The target is a response regulator receiver domain-containing protein from Mucilaginibacter.

Target sequence: MNLFIIDDDPFQHFIMEKMLTPHLTNPVDQVTHSDNADEILKFIEVNRSNADRLPDIIFLDLNMPIMNGWDFLERYKRIQQKITKLIPIYIISSSIDSRDISRLKKYTSVKDYVLKPVTRPALEKIFDTGAANAIQADLNDQ

Starting nanobody, numbered sequentially along the chain: QVQLVESGGGLVQVGGSLRLSCVVSGSISNFITMGWYRQAPGKRREMVADIFSSGSISYAGSVKGRFTISRDNAKKTSYLQMNNVKPEDTGVYYCRLQREGDYWGQGTQVTVSS

This is the structural model for those sequences.
């Protein structure tokens, strides 16, 4: 399983590293840590036809400088139909209100949100759901 | 013209260390990633490590905690420090630079022996 984590907070990356262990139901084969949403979008766009280089799951922080998570979602929306792989996006945020939830529903790639601090049970639930989706995506890509 | 030249491959004992280098000649303007890939006999070429122009880094799970990628912008060089090597690390290691397309080095052989 290939994960992208997009967050400007180094502590969030540290927490995620500690929770991503070989003991999870679905082993994580690759993790990309980035604080630069624009660079990740460029990477996804140039690799849109190469499923092996694309993530299986994106964890996205909404509140980042320069290019925030909402900007990411808008630009991702414009390219997602050209991407050969279904990539679920999980929002990770310190706070999320009902306006945010309603807004997130407009993005079909967003599967759920998780409040910080992220917990191991929350990740295990995501990976159980993501494992089913990743298995189906792998069968379709073959 | 962009050309990539790997060096530092060779024979290394299980549990040992080896440092690979990749020098880029030509322009590296607007690159997205620079990285290392490997291919074992009879297997597909696989990603080992990537470093983005911003400095963000990605590792394959099989090498995480053992390998370290770095780069020196002034020298246009990327490095792969291989520590605690295992037999499964044996293969040809290729340096890669990605913009819109890929640029590859010729590869350097790494052989891990017990």
């Amino acid at each position: 399983m290939n994960l992208f984590i997009i967050d400007d907070d180094p502590f969030q990356h540290f927490i995620m590293e500690k929770m991503l262990t070989p003991h999870l139901t679905n082993p994580v084969d690759q993790v990309t840590h980035s604080d630069n949403a624009d660079e990740i979008l460029k990477f996804i766009e140039v690799n849109r036809s190469n499923a092996d280089r694309l993530p299986d799951i994106i964890f996205l922080d909404l509140n980042m400088p320069i290019m925030n998570g909402w900007d990411f979602l808008e630009r991702y929306k414009r390219i997602q139909q050209k991407i050969t792989k279904l990539i679920p996006i999980y929002i990770i945020s310190s706070s999320i209100d009902s306006r945010d939830i309603s807004r997130l529903k407009k993005y079909t790639s967003v599967k759920d949100y998780v409040l910080k601090p992220v917990t191991r049970p929350a990740l295990e639930k995501i990976f159980d759901t993501g494992a089913a989706n990743a298995i189906q995506a792998d069968l379709n890509d073959q | 013209q962009v050309q990539l030249v790997e060096s530092g491959g060779g024979l290394v004992q299980v549990g040992g260390s080896l440092r690979l280098s990749c020098v880029v000649s030509g322009s590296i303007s607007n690159f997205i990633t620079m990285g290392w890939y490997r291919q074992a006999p009879g297997k597909r070429r696989e990603m080992v490590a990537d470093i983005f122009s911003s400095g963000s880094i990605s590792y394959a799970g099989s090498v995480k905690g053992r390998f370290t990628i770095s780069r020196d912008n002034a020298k246009k060089t990327s490095y792969l420090q291989m520590n605690n090597v295992k037999p499964e690390d044996t293969g040809v290691y290729y340096c890669r630079l990605q913009r819109e397309g890929d640029y590859w080095g010729q590869g350097t052989q790494v052989t891990v022996s017990s």

All structures and binding effects described here, however plausible, are computed predictions and have not been measured.

## Design 1: Ile32 to Val

Mutating the binder's isoleucine 32 to valine is predicted to be harmful, so the starting nanobody remains the working design. Ile32, in CDR1, rests against Phe43 and Val46 on a target helix. Valine is one carbon shorter and may not reach this hydrophobic patch as well, although the mutant's position on the target is too uncertain to confirm that.

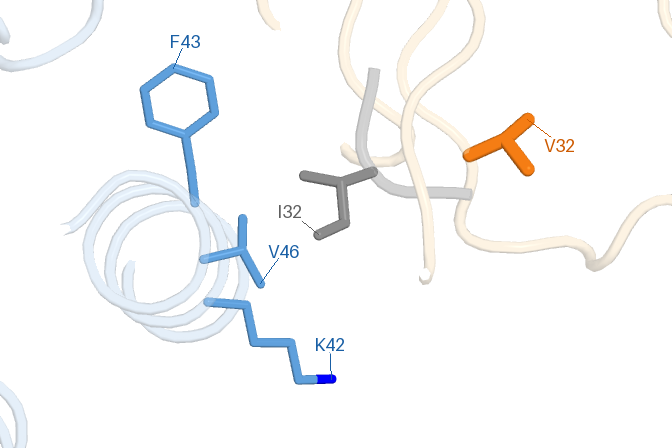
Isoleucine 32 to valine, overlaid on the working design's pose, with the old side chain gray, the new one orange and target Lys42, Phe43 and Val46 blue. Each close-up shows one of several predicted models, with close polar atoms joined by dashes; only those that persist from model to model count as bonds in the text.

## Design 2: Ile32 to Phe

With isoleucine 32 changed to phenylalanine, the design scores far below the working design and is dropped. No reliable binding mode emerges. A rigid ring may fit poorly against target Phe43 and Val46. Since a smaller and a larger hydrophobic residue both lose ground, shape seems to matter here as well as hydrophobicity.

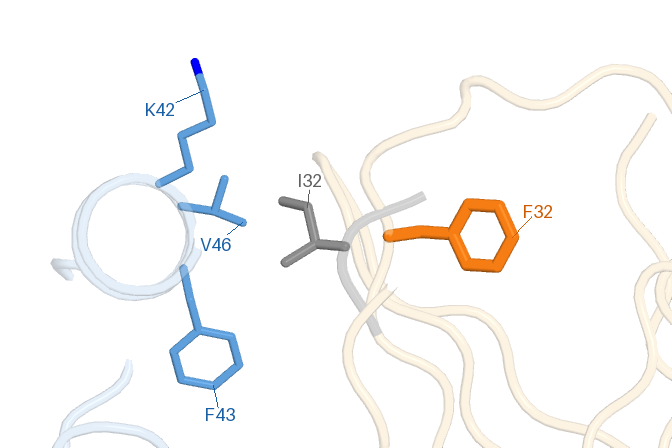
Isoleucine 32 to phenylalanine, beside target Lys42, Phe43 and Val46.

## Design 3: Asp102 to Tyr

The mutation of aspartate 102 to tyrosine ranks much lower and is not kept. Asp102, in CDR3, forms a salt bridge with target Arg53, which also lies near the binder's Arg96. The mutant cannot be placed with confidence, but a neutral tyrosine would remove the bridge and could leave the repulsion between the arginines unrelieved.

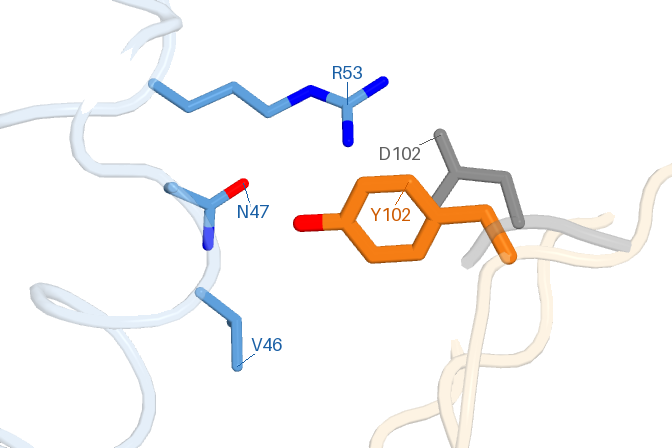
Aspartate 102 to tyrosine, overlaid on the working design's pose near target Asn47 and Arg53.

## Design 4: Gln98 to Thr

Changing glutamine 98 to threonine is predicted to be very harmful, and the working design stands. This CDR3 glutamine lies against target Val46 and hydrogen-bonds to target Asn47. Threonine can also form hydrogen bonds, but it is short and branched and probably cannot span the gap. Its actual contacts are unresolved.

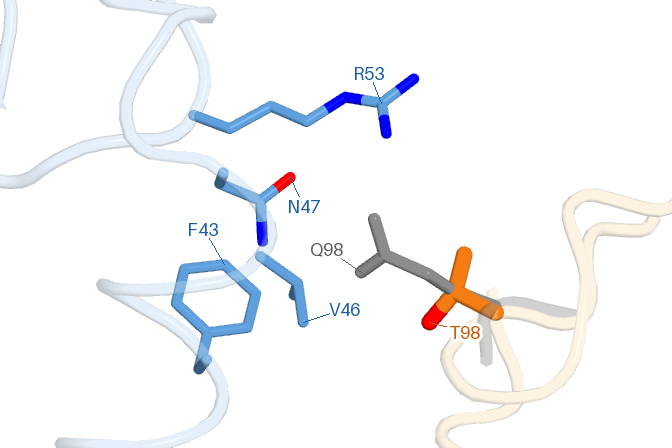
Glutamine 98 to threonine, superimposed on the working design near target Val46 and Asn47.

## Design 5: Ser53 to Ala

The binder is predicted to bind much worse with serine 53 mutated to alanine, so serine stays. Ser53, in CDR2, hydrogen-bonds to target Glu39, and alanine lacks the hydroxyl that suits a carboxylate partner. Losing it is a plausible cause, though there is no dependable model of the mutant complex.

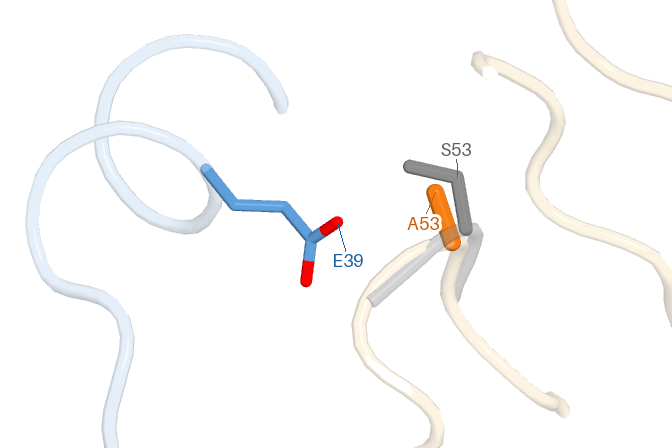
Serine 53 to alanine, overlaid on the working design's pose beside target Glu39.

## Design 6: Phe52 to Arg

Replacing phenylalanine 52 with arginine puts the design far below the working design, which is retained. The CDR2 ring sits between a target strand and helix, touching Thr32, Glu39, Ile40 and Phe43. Arginine might in principle pair with Glu39, yet no convincing pose appears. A flexible, charged chain is probably a poor substitute for a ring on this largely nonpolar surface.

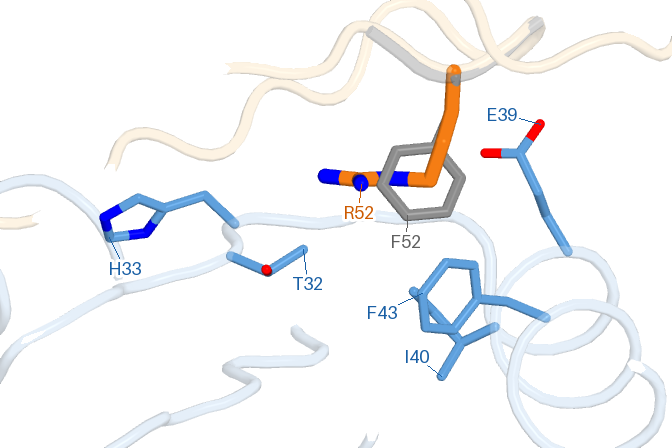
Phenylalanine 52 to arginine, superimposed on the working design among target Thr32, Glu39, Ile40 and Phe43.

## Design 7: Gln98 to Ala

Glutamine 98 to alanine also ranks much lower and is discarded. The mutant's placement is uncertain, but a methyl group cannot hydrogen-bond to target Asn47 and offers little surface to target Val46. As with threonine, the side chain may simply be too short.

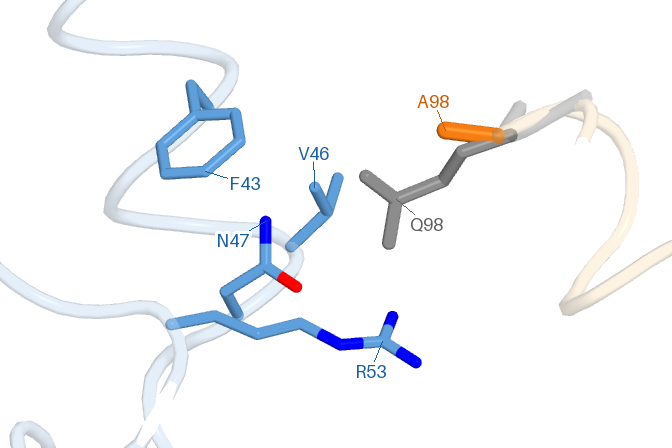
Glutamine 98 to alanine, overlaid on the working design's pose near target Val46 and Asn47.

## Design 8: Phe52 to Val

Mutating phenylalanine 52 to valine is predicted to do considerable harm, and the ring is kept. Valine preserves the nonpolar character but probably cannot stretch from target Thr32 across to Ile40 and Phe43. Without a trustworthy pose, this remains an inference from size.

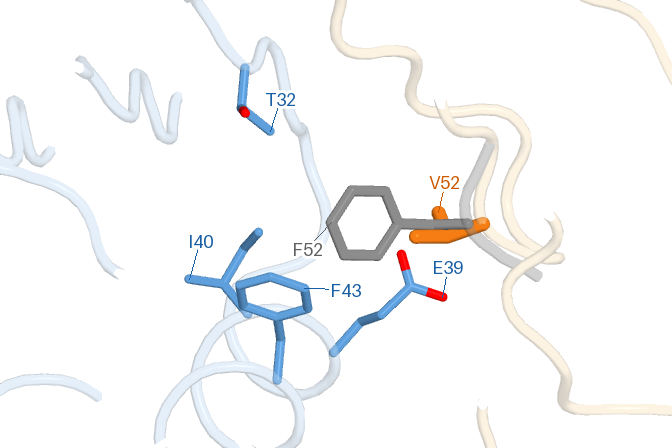
Phenylalanine 52 to valine, superimposed on the working design among target Thr32, Glu39, Ile40 and Phe43.

## Design 9: Gln98 to Lys

With glutamine 98 changed to lysine, the design scores far below the working design and is set aside. Its contacts cannot be assigned. Lysine is long enough to reach target Val46 and Asn47, so length alone seems insufficient. It lacks the amide and brings a positive charge into the neighborhood of target Arg53.

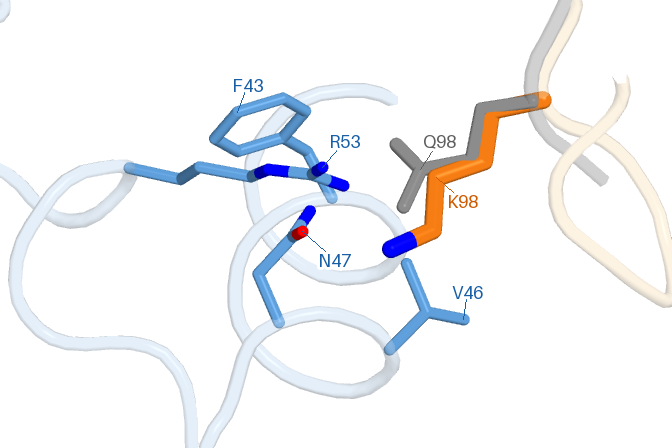
Glutamine 98 to lysine, overlaid on the working design's pose near target Val46, Asn47 and Arg53.

## Design 10: Thr33 to Met

Threonine 33 to methionine is predicted to bind much worse and is not adopted. The binder's Thr33, in CDR1, lies against target Phe43. Methionine often packs well on aromatic rings, but here its length may crowd a surface shared with the binder's Ile32 and Phe52. The modelled complex is too doubtful to show this directly.

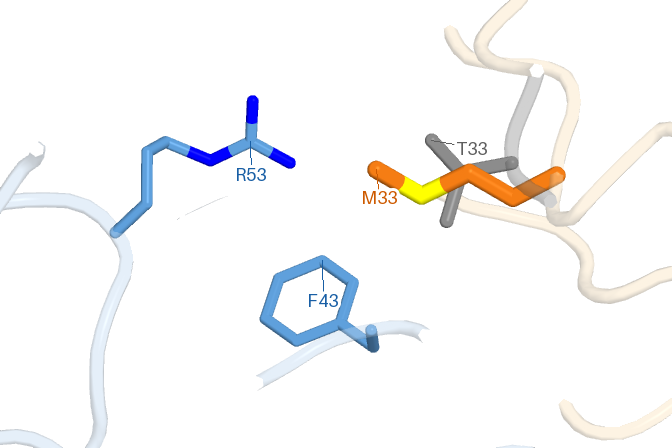
Threonine 33 to methionine, with target Phe43 and Arg53.

## Design 11: Ser58 to Asn

The mutation of serine 58 to asparagine ranks lower, so the starting nanobody is still the working design. Ser58, in CDR2, hydrogen-bonds to Gln30 and Thr32 on the target strand and fits against Thr32. Asparagine is polar too, but its larger amide may not suit such close spacing. Where it would sit is unclear.

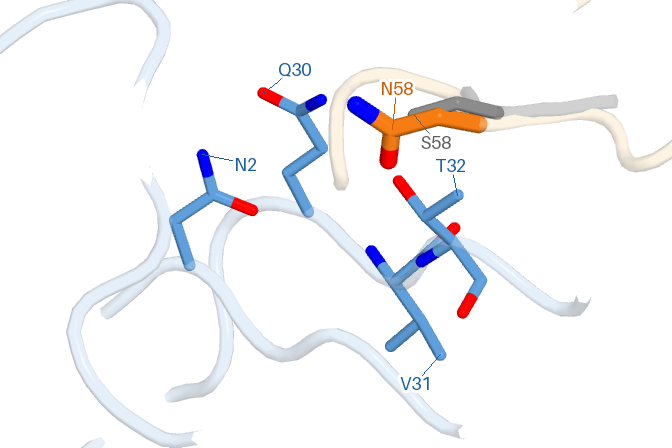
Serine 58 to asparagine, superimposed on the working design beside target Gln30, Val31 and Thr32.

## Design 12: Gln98 to Glu

Changing glutamine 98 to glutamate is predicted to be very harmful, and glutamine is retained. Again no pose is reliable. Glutamate has nearly the same shape, but it is charged and its side chain cannot donate a hydrogen bond. Together, the substitutions at this position suggest that target Val46 and Asn47 favor both the reach and the neutral amide of glutamine.

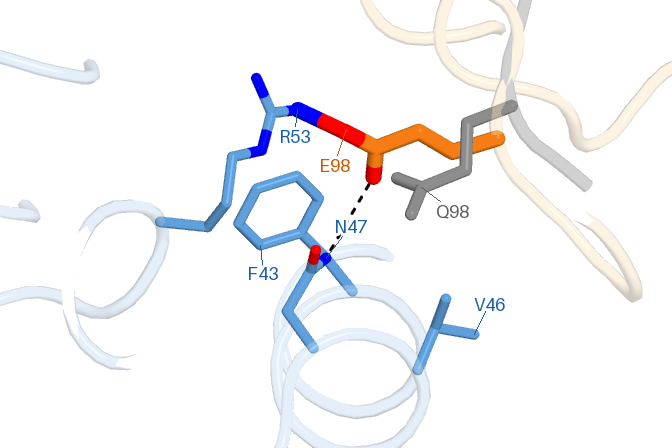
Glutamine 98 to glutamate, with target Val46, Asn47 and Arg53.

## Design 13: Tyr59 to Met

With tyrosine 59 mutated to methionine, the design scores far above the starting nanobody and becomes the working design. Tyr59, in CDR2, only grazes target Asp29, Gln30 and Val31, whereas Met59 forms a backbone-to-backbone hydrogen bond with Val31. The binder's Ile57 gains a similar bond with target His33, and its Ser56 gains a hydrogen bond to target Ser34.

This pattern resembles the pairing of adjacent beta strands. Because the new bond at position 59 uses the main chain, methionine probably acts indirectly, with its slimmer, flexible side chain letting CDR2 settle along the target strand.

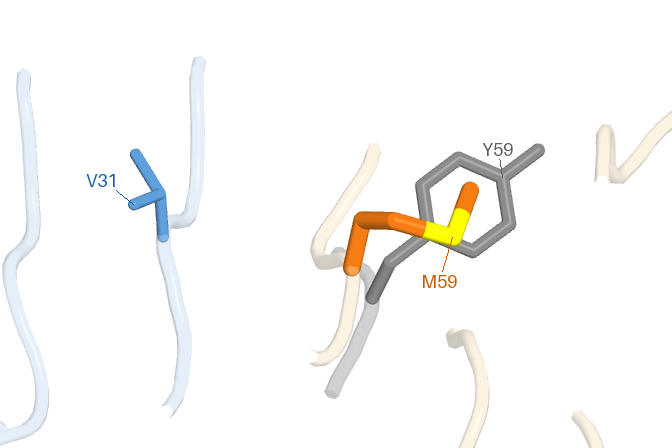
Tyrosine 59 to methionine, beside target Val31.

## Design 14: Phe52 to Leu

Phenylalanine 52 to leucine ranks far below the new working design and is dropped. Leucine still touches target Glu39 but loses the ring's contacts with target Thr32, Ile40 and Phe43. The binder's Ile32 also comes away from Phe43. A hydrogen bond gained between the binder's Ser53 and Glu39 apparently cannot make up for this loss of hydrophobic packing.

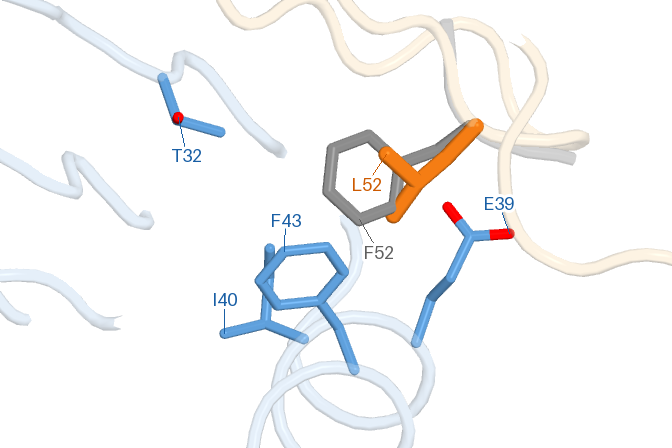
Phenylalanine 52 to leucine, among target Thr32, Glu39, Ile40 and Phe43.

## Design 15: Phe52 to Trp

Mutating phenylalanine 52 to tryptophan is predicted to make binding much worse, and the working design is unchanged. Tryptophan keeps the contacts with target Thr32, Glu39, Ile40 and Phe43 and even reaches target Phe4. However, the hydrogen bonds from the binder's Ser56 and Ile57 to target Ser34 and His33 disappear, as does packing between the binder's Arg96 and target Arg53. The larger ring may push CDR2 off the strand, so that extra contact at one residue comes at its neighbors' expense.

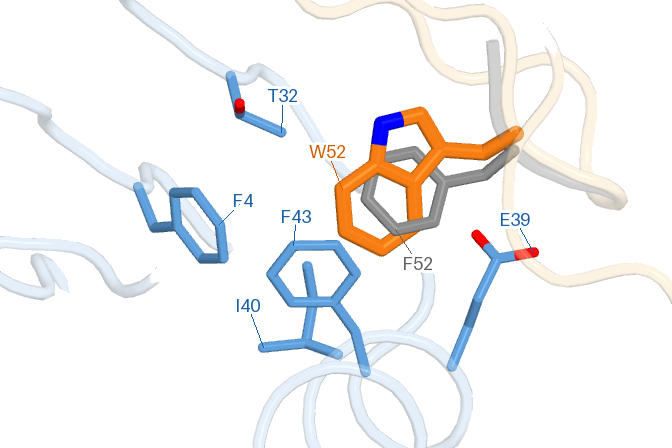
Phenylalanine 52 to tryptophan, among target Phe4, Thr32, Glu39, Ile40 and Phe43.

## Design 16: Ile57 to Leu

Isoleucine 57 to leucine is predicted to be helpful and joins Met59 in the working design. Both residues make the same backbone hydrogen bond from CDR2 to target His33. The binder's Arg96 no longer packs against target Arg53, though the like charges stay close. That contact also vanishes in the tryptophan mutant, and the contacts do not clearly explain the gain.

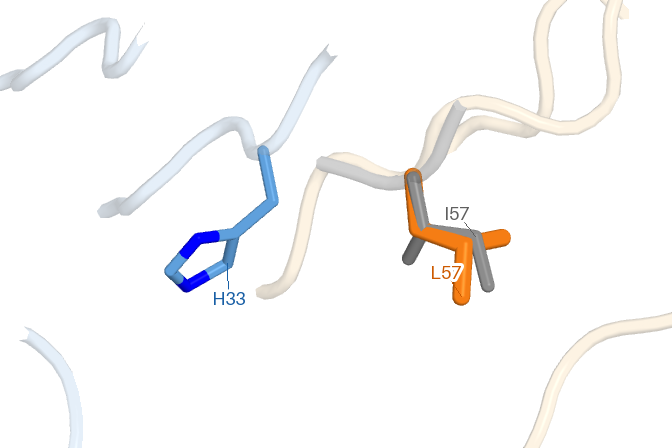
Isoleucine 57 to leucine, beside target His33.

## What the target favors

The best design carries tyrosine 59 to methionine and isoleucine 57 to leucine. It ranks far higher than the starting nanobody, and its interface is predicted with moderate confidence.

Final sequence: QVQLVESGGGLVQVGGSLRLSCVVSGSISNFITMGWYRQAPGKRREMVADIFSSGSLSMAGSVKGRFTISRDNAKKTSYLQMNNVKPEDTGVYYCRLQREGDYWGQGTQVTVSS

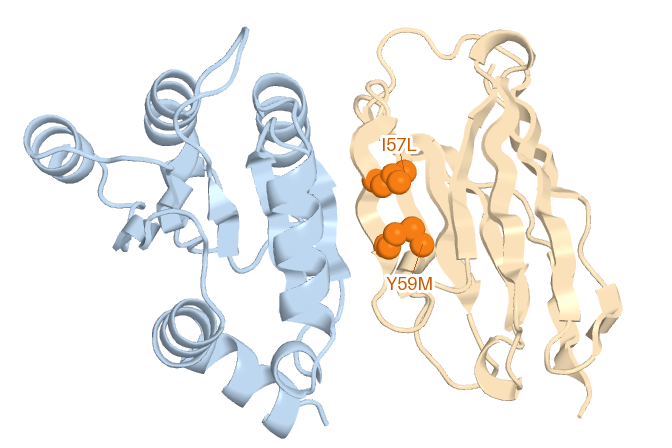
The final complex, with the target pale blue, the binder pale orange and the side chains that differ from the start shown as orange spheres.

The predictions favor a binder whose CDR2 runs along the target strand, pairing its backbone with Val31 and His33. Methionine is preferred to tyrosine at binder position 59, and leucine to isoleucine at 57. Small hydroxyl side chains suit the nearby polar groups, with the binder's Ser58 meeting target Thr32 and its Ser53 and Ser54 meeting target Glu39. In the final model, Ser53 makes that bond through backbone.

The hydrophobic surface around target Phe43 favors a close match in shape: phenylalanine at binder position 52, isoleucine at 32 and the compact threonine at 33. In CDR3, the predictions favor glutamine at 98 for target Val46 and Asn47, and aspartate at 102 for target Arg53. Framework salt bridges from Arg44 to target Asp52 and from Lys64 to target Glu17 are present in both the starting and final models, but are untested.

The changes to avoid, according to these predictions, are resizing the side chains around target Phe43, putting a charge at binder position 52 or 98, shortening Gln98, removing the Ser53 hydroxyl or the Asp102 charge, and adding bulk that may disturb the pairing of CDR2 with the target strand.